User: A phenylalanine on a β-strand, with a tyrosine nearby, marks this site on ribosomal protein uL18 from Candidatus Berkelbacteria. The binder is a nanobody, and numbering runs sequentially along each chain.

Target: MTALERRMRIKTKLRHTVVGDAKRPRLTVFRSLNQVYAQLIDDATGKTLVAANSLKSSGSLSLKAKAVGTEIAKLAKDAKISTAVFDRAGFAYSGAVKALCEAAREAGLKI

Starting nanobody: QVQLVESGGGLVQAGGSLRLSCAASGSILSILASGWYRQAPGKERELVAAITEGGRTDYADSVKGRFTISRDNAKNTVYLQMNSLKPEDTAVYYCNFKLIVKVGPGFRKADYWGKGTPVTVSS

Predicted structure:
């Protein structure tokens, strides 16, 4: 495997090692250059339980991430989900990913 | 679902040029990265060029200075401009997209491959 191929696999890893279920679903956070996405997944069924994104939001990526984190926690509460296992999906725990996760915790989601 | 449409391959004399195109369509929320791989007969598939969402590019050593990857985000299309072609560039070229796609109310990372575009460089 070339250094180029290795670099691409690490950056865009498609597989996950974190597993969630209906009681403690997997919180998956994706980011693009301008947008942030979050969802709670029951890996036993493959079903997305709740989801939020920043597609209709404005502002910096950090502000979008905080808003999405707060919204996913609210959606989780409405669906009677209080805890999640975090899957950073190959991104470093920094910047927008951290901002989203911290906002979700502040809004009551136990991660 | 996502579909990839490749074009631009064919037969060309050494020293010539070709431009490959690959357009992605479907329920795409974001393109995380795209690129071109190639596989010559009897050889392993190798990454030729890649471009990230932010526009950073990288190339295999064997094609640096001769090949250029680019994209058109409005059309979800990636291109490979291949100049100064050599017989050693003869291969089937595959585009690849690493995407975030919409699946029901949620989204997933997904990896999509083109069917392949033959390129033959004659001496």
């Amino acid at each position: 495997m070339t250094a180029l191929e290795r670099r691409m696999r690490i950056k865009t890893k498609l597989r996950h090692t974190v597993v969630g279920d209906a009681k403690r679903p997997r919180l998956t956070v994706f980011r693009s250059l301008n947008q942030v996405y979050a969802q709670l997944i029951d890996d036993a069924t493959g079903k997305t339980l709740v989801a939020a994104n920043s597609l209709k939001s404005s502002g910096s990526l950090s502000l979008k991430a905080k808003a999405v984190g707060t919204e996913i926690a609210k959606l989780a509460k409405d669906a009677k989900i209080s805890t999640a296992v975090f899957d950073r999906a190959g991104f470093a725990y920094s910047g927008a990913v951290k901002a989203l996760c911290e906002a979700a915790r502040e809004a009551g989601l136990k991660i | 679902q996502v579909q990839l449409v490749e074009s631009g391959g064919g037969l060309v004399q050494a020293g010539g040029s070709l431009r490959l195109s690959c357009a992605a369509s479907g329920s795409i929320l974001s393109i995380l990265a795209s690129g071109w791989y190639r596989q010559a007969p009897g050889k392993e598939r190798e990454l030729v060029a890649a471009i990230t969402e932010g526009g950073r590019t990288d190339y295999a050593d064997s094609v640096k200075g001769r090949f250029t990857i680019s994209r058109d985000n409005a059309k979800n299309t990636v291109y490979l401009q291949m100049n100064s072609l050599k017989p050693e560039d003869t291969a089937v070229y595959y585009c690849n997209f690493k995407l975030i796609v919409k699946v029901g109310p949620g989204f997933r990372k997904a990896d999509y491959w083109g069917k392949g575009t033959p390129v033959t460089v004659s001496s």

How do they meet?

Expert: The binder's CDR3 lies against target F30 and Y37, CDR1 also reaches Y37, and CDR2 meets the loop bearing target S32 and L33. All structures and outcomes here are computed, and no affinity is measured. Each design mutates the best binder so far, the parent, and is compared with it.

User: What does R56→W/R108→I do? Binder R56 sits near the like-charged target R7, while R108 hydrogen-bonds to target Q39, T48 and the G46 backbone.

Expert: It ranks worse. The pose shifts: W56 packs on target R7, M8 and K11, but I108 has no steady contact. The lost hydrogen bonds may outweigh the new packing.

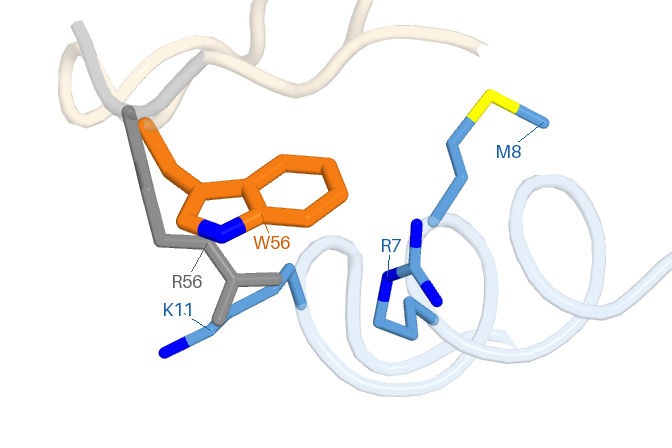
R56→W near target R7, M8 and K11, with the old side chain gray, the new one orange and target residues blue. The close-ups each come from a single predicted structure, whose polar contacts are dashed; a bond that most other predictions lack is treated as absent in the text.

User: And D58→E/I100→E? Binder D58 touches target L4 and forms a salt bridge with R7; I100 rests on target F30 and Y37.

Expert: Predicted binding is greatly reduced, and no reliable pose emerges. Burying a carboxylate against aromatic rings is a plausible cause, though D58→E may contribute.

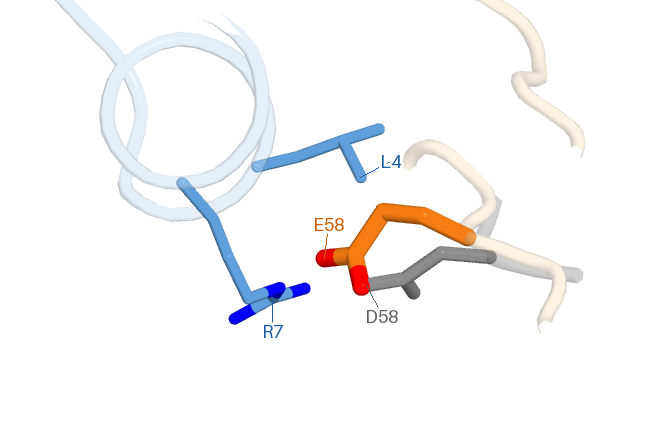
D58→E with target L4 and R7.

User: What about S30→D/S34→M in CDR1? Binder S30 grazes target S32 and Y37, and S34 has no steady contact.

Expert: Predicted affinity increases, making this the parent. Binder D30 hydrogen-bonds to target S32 and Y37, whose hydroxyls suit a carboxylate, while M34 only brushes target M8. Binder L29 gains packing on target L55, and L32 on target F30, although L29 and R108 lose hydrogen bonds. The aspartate looks the likelier contributor, but it is not tested alone.

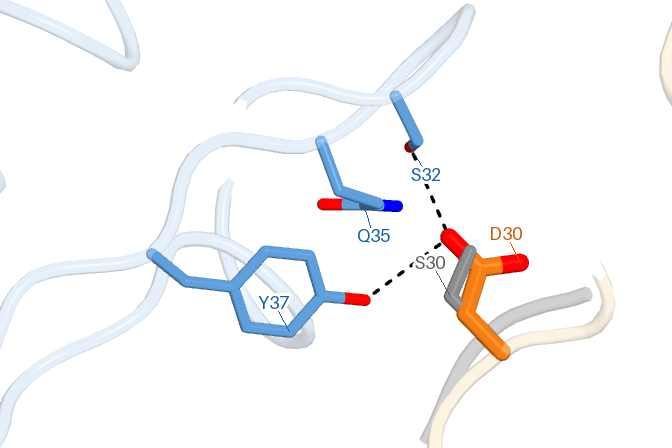
S30→D with target S32, Q35 and Y37.

User: How does D30→Y/F107→H fare? Binder D30 makes those hydrogen bonds; F107 packs on target F30, Y37, A38 and Q39, with a backbone bond to Q39.

Expert: The calculation strongly disfavors it and finds no convincing pose. Tyrosine removes the carboxylate and histidine makes a central packing residue more polar, so either could be responsible.

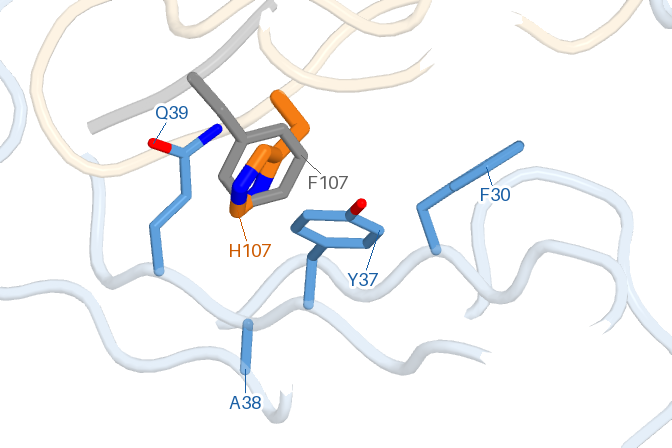
F107→H with target F30, Y37, A38 and Q39.

User: Consider L32→I/K109→R. Binder L32 and K109 both lie against target F30, and L32 also meets target I10.

Expert: Predicted binding is essentially unchanged, so the parent stays. Both replacements still pack on target F30, with I32 meeting target S32 instead of I10. Similar side chains apparently do similar work here.

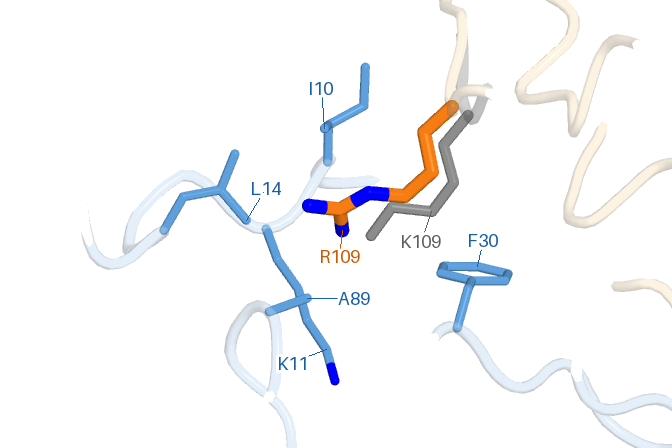
K109→R with target I10, K11, L14, F30 and A89.

User: And L32→I/K109→I, at the same two contacts with target F30?

Expert: This ranks about the same as the parent too. Both isoleucines pack on the ring, though binder E53 loses target S32. Since arginine and isoleucine perform alike, position 109 seems to supply packing rather than a needed charge.

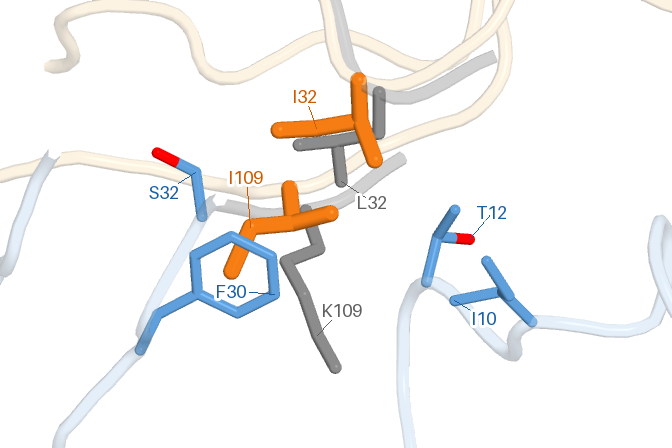
L32→I/K109→I with target I10, T12, F30 and S32.

User: What happens with G35→P/T52→M? Binder G35 is barely in reach of target M8, and T52 has no steady partner.

Expert: Predicted affinity decreases. Neither new residue makes steady contact, and binder D30 loses its bond to target S32. Proline may distort the strand that supports CDR1.

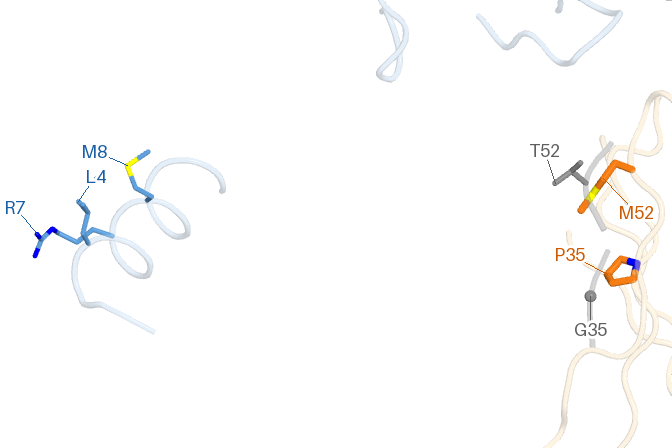
G35→P/T52→M with target L4, R7 and M8.

User: Take D30→P/R56→K. Binder D30 bonds to target S32 and Y37, while R56 has no steady contact in this parent.

Expert: It ranks far worse, without a dependable pose. The lysine is a conservative change, so suspicion falls on proline, which cannot make the aspartate's hydrogen bonds and constrains the loop.

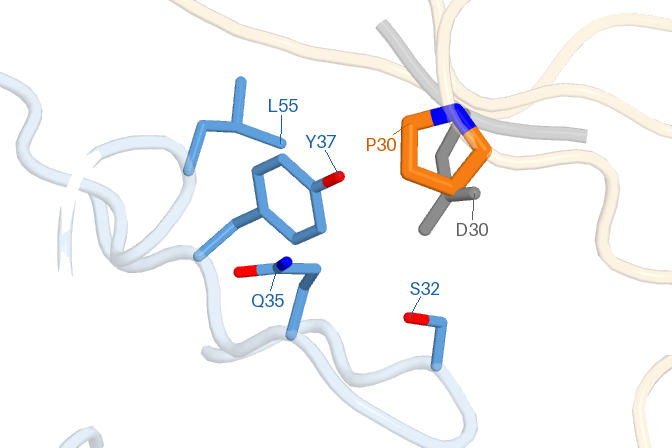
D30→P with target S32, Q35, Y37 and L55.

User: What of G35→Y/G54→L? These binder glycines lightly touch target M8 and L33, respectively.

Expert: Predicted binding is sharply reduced, and the binder has no settled placement. Tyrosine may crowd position 35, or leucine may suit the CDR2 turn poorly; there are no contacts to decide between them.

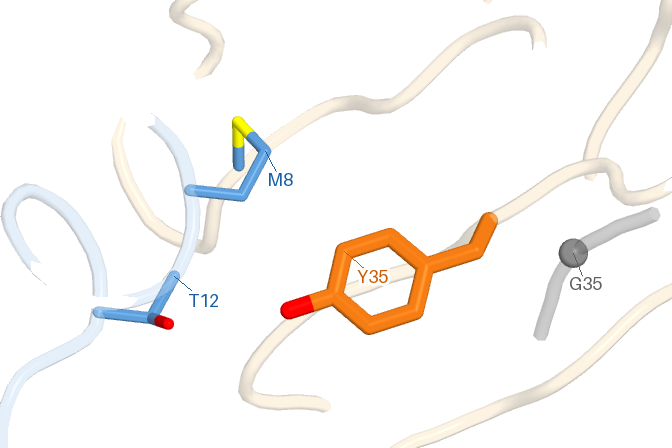
G35→Y with target M8 and T12.

User: And D30→P/D58→N? Binder D30 bonds to target S32 and Y37, and D58 packs on target L4.

Expert: This pair is heavily disfavored by the calculation, with no trustworthy pose. The same result with a different partner mutation strengthens the case against proline at 30.

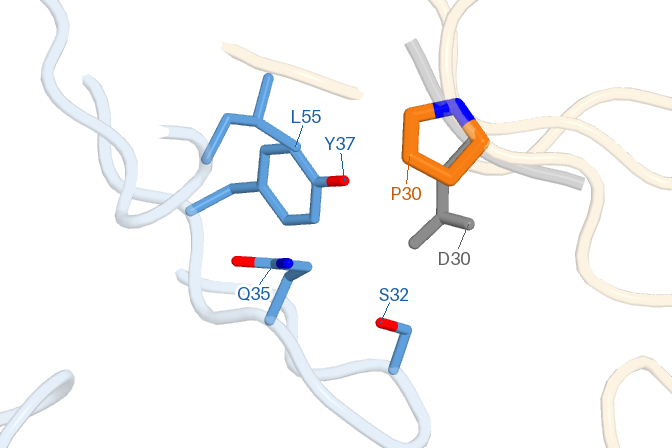
D30→P with target S32, Q35, Y37 and L55.

User: How about L29→N/T52→L? Binder L29 packs on target Y37 and L55, whereas T52 holds no steady contact.

Expert: Predicted affinity decreases steeply. N29 keeps target L55 but loses Y37, L52 only skims target R7 and M8, and binder L32 leaves target F30. A polar amide is probably a poor substitute for leucine on this hydrophobic patch.

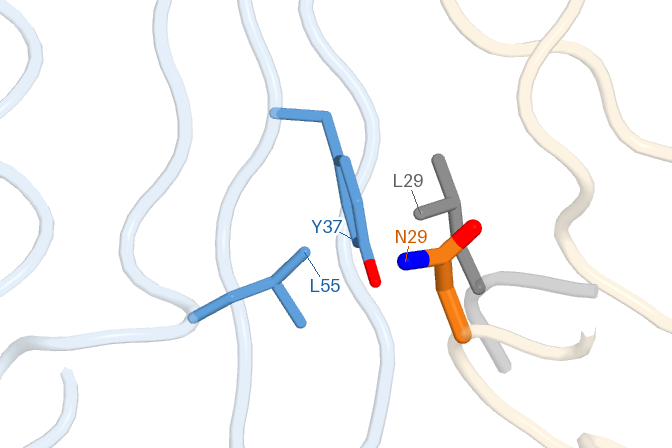
L29→N with target Y37 and L55.

User: What comes of I100→W/P105→I? Binder I100 sits on target F30 and Y37, and P105 on target T48.

Expert: The design ranks worse. I105 spreads across target T48, V50 and A51, while W100 keeps target F30 but trades Y37 for A89. Binder L29 and E53 also lose contacts, suggesting that the extra bulk disturbs the surrounding fit.

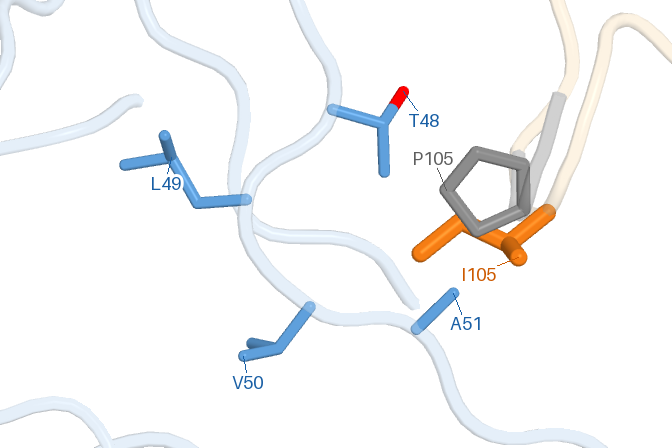
P105→I with target T48, L49, V50 and A51.

User: And A33→L/F107→L? Binder A33 grazes target M8, while F107 packs on target F30, Y37, A38 and Q39.

Expert: Predicted binding is much reduced, and no credible pose is found. Leucine may fail to replace the flat ring at 107, or take up too much room at 33.

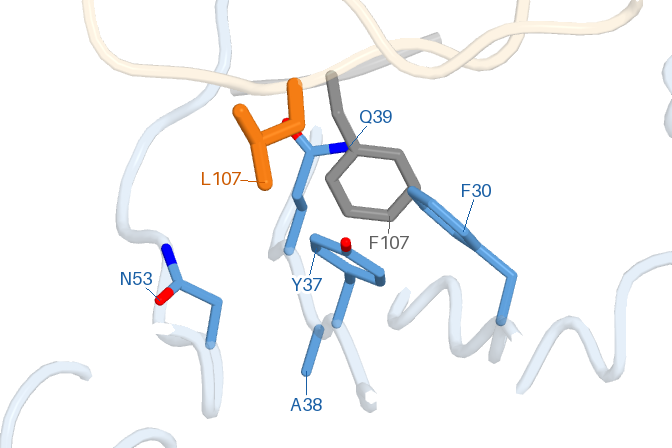
F107→L with target F30, Y37, A38, Q39 and N53.

User: What does A33→S/I100→V do? Binder A33 just reaches target M8, and I100 covers target F30 and Y37.

Expert: The calculation favors it, and it becomes the parent. V100 keeps both aromatic contacts, while binder S33 has no steady partner. Valine may fit more comfortably, but the contacts do not really explain the gain.

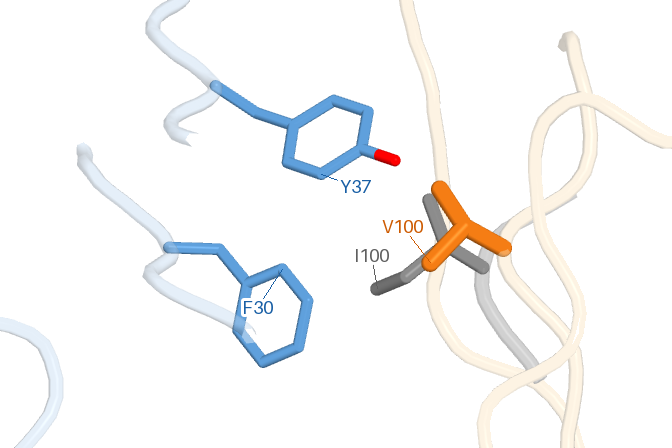
I100→V with target F30 and Y37.

User: Consider E53→I/G106→T. Binder E53 hydrogen-bonds to target S32 and the L33 backbone, and packs on L33. Binder G106 skims target Q39, T48 and A51.

Expert: Predicted affinity decreases greatly, with no reliable pose. Isoleucine cannot make the glutamate's hydrogen bonds, and threonine may strain or crowd the CDR3 turn.

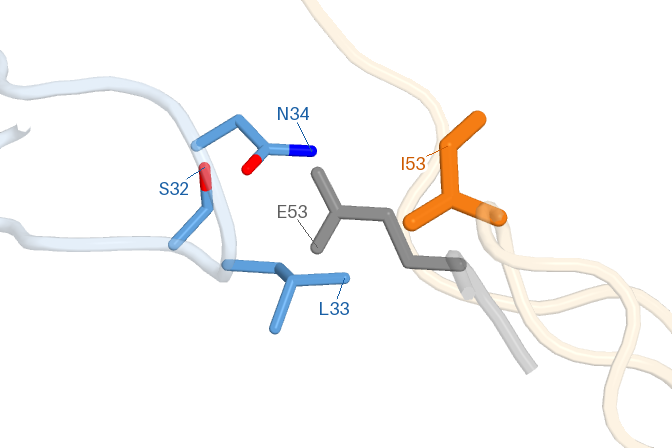
E53→I with target S32, L33 and N34.

User: And E53→W/V100→Y? Binder E53 holds that same target loop, and V100 touches target F30 and Y37.

Expert: It ranks far below the parent and lacks a convincing pose. Tryptophan removes the carboxylate, while tyrosine probably overfills a position that seems to prefer compact hydrophobic residues.

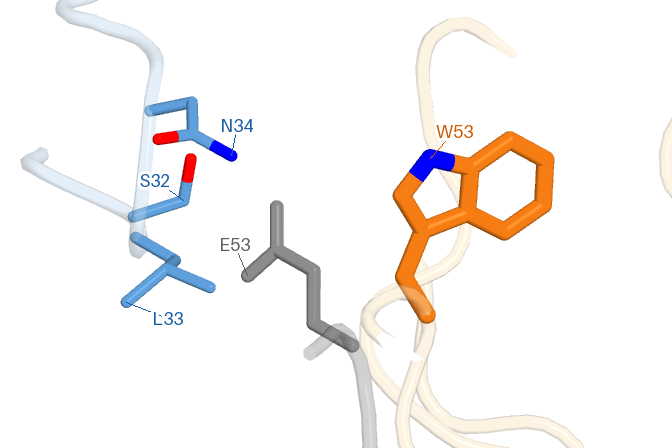
E53→W with target S32, L33 and N34.

User: What about L29→D/K109→S? Binder L29 rests on target Y37 and L55, and K109 on target F30.

Expert: It is strongly disfavored by the calculation. D29 only brushes target L55, and S109 scarcely reaches target F30. The pose shifts, and binder F107 loses its packing on target A38 and Q39. Small polar side chains likely leave these hydrophobic surfaces poorly covered.

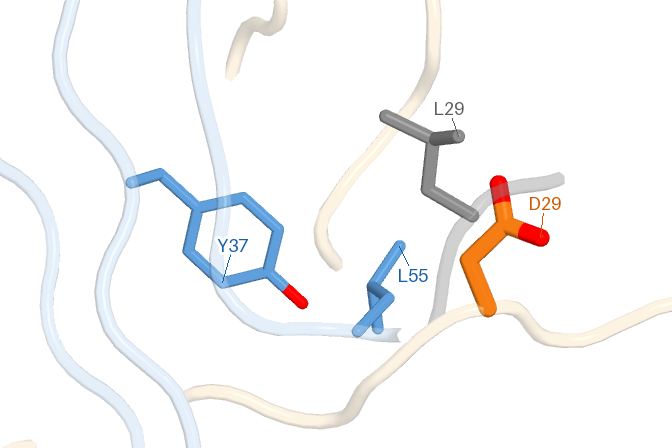
L29→D with target Y37 and L55.

User: How does G54→R/K109→P fare? Binder G54 grazes target L33, and K109 packs on target F30.

Expert: Predicted binding is improved, and this becomes the parent. In a shifted pose, R54 packs on target L33 and P109 on target F30. Arginine's long stem offers surface that glycine lacks, and proline may stiffen CDR3 while covering the ring. Either could account for the gain.

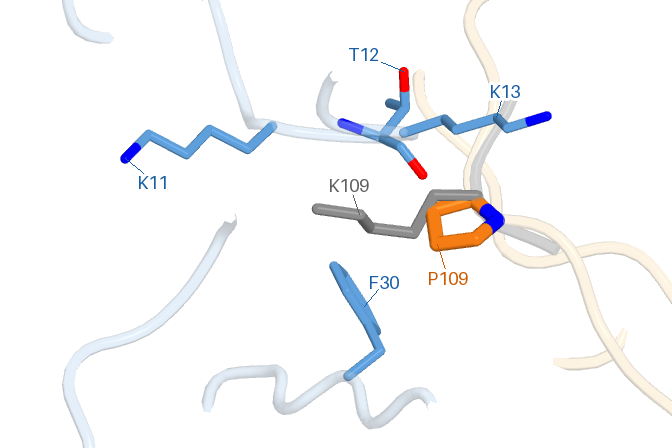
K109→P with target K11, T12, K13 and F30.

User: And D30→I/S33→L? Binder D30 now hydrogen-bonds to target Y37 alone, and binder S33 has no steady contact.

Expert: Predicted affinity decreases markedly. I30 packs on target F30, R31, S32 and Y37, and the new leucine on target I10. However, the pose shifts, bringing binder R54 near the like-charged target R31 and costing L29, L32 and V100 contacts. The added packing apparently cannot repay those changes and the lost hydrogen bond.

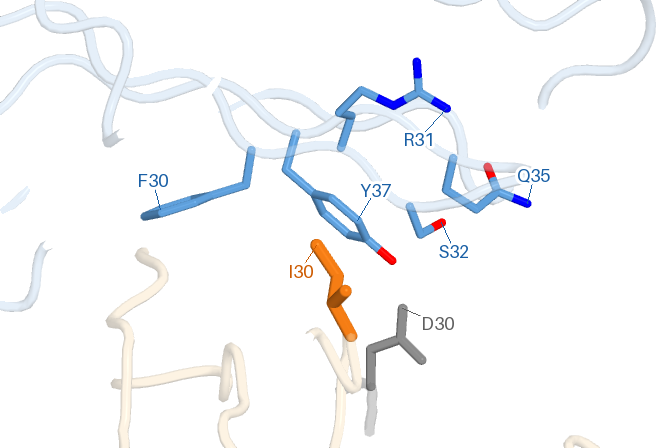
D30→I with target F30, R31, S32, Q35 and Y37.

User: Which design is best overall?

Expert: The one carrying S30→D/A33→S/S34→M/G54→R/I100→V/K109→P. It ranks far better than the start, and its interface is predicted with confidence.

Final nanobody: QVQLVESGGGLVQAGGSLRLSCAASGSILDILSMGWYRQAPGKERELVAAITERGRTDYADSVKGRFTISRDNAKNTVYLQMNSLKPEDTAVYYCNFKLVVKVGPGFRPADYWGKGTPVTVSS

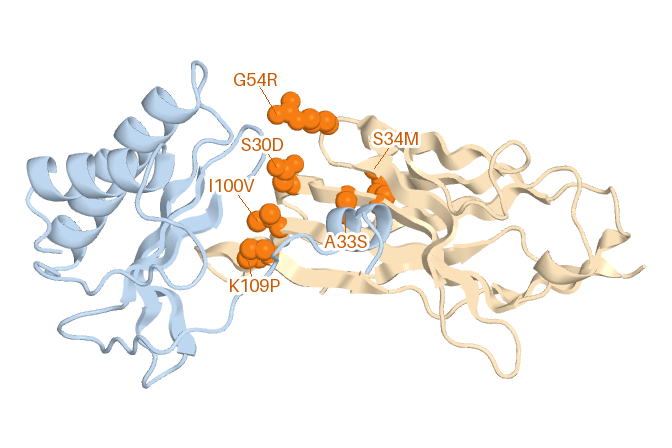
The final complex, with the target pale blue, the binder pale orange and side chains that differ from the start as orange spheres.

User: What does this target want from a binder?

Expert: The predictions favor close hydrophobic cover for target F30 and Y37: phenylalanine at binder 107, with its backbone bond to target Q39, a compact valine at 100, and leucine or isoleucine at 32. Position 109 needs packing rather than charge, and the best design uses proline. Leucine at 29 suits target L55.

At the edge, they favor carboxylates at binder 30 and 53, bonding to target Y37 and the L33 backbone, with arginine at 54 lying on target L33.

They argue against charge or large rings at binder 100, polar residues at 29, leucine at 33, proline or tyrosine at 35, and replacing F107, D30 or E53. Because the mutations come in pairs, these preferences remain inferences.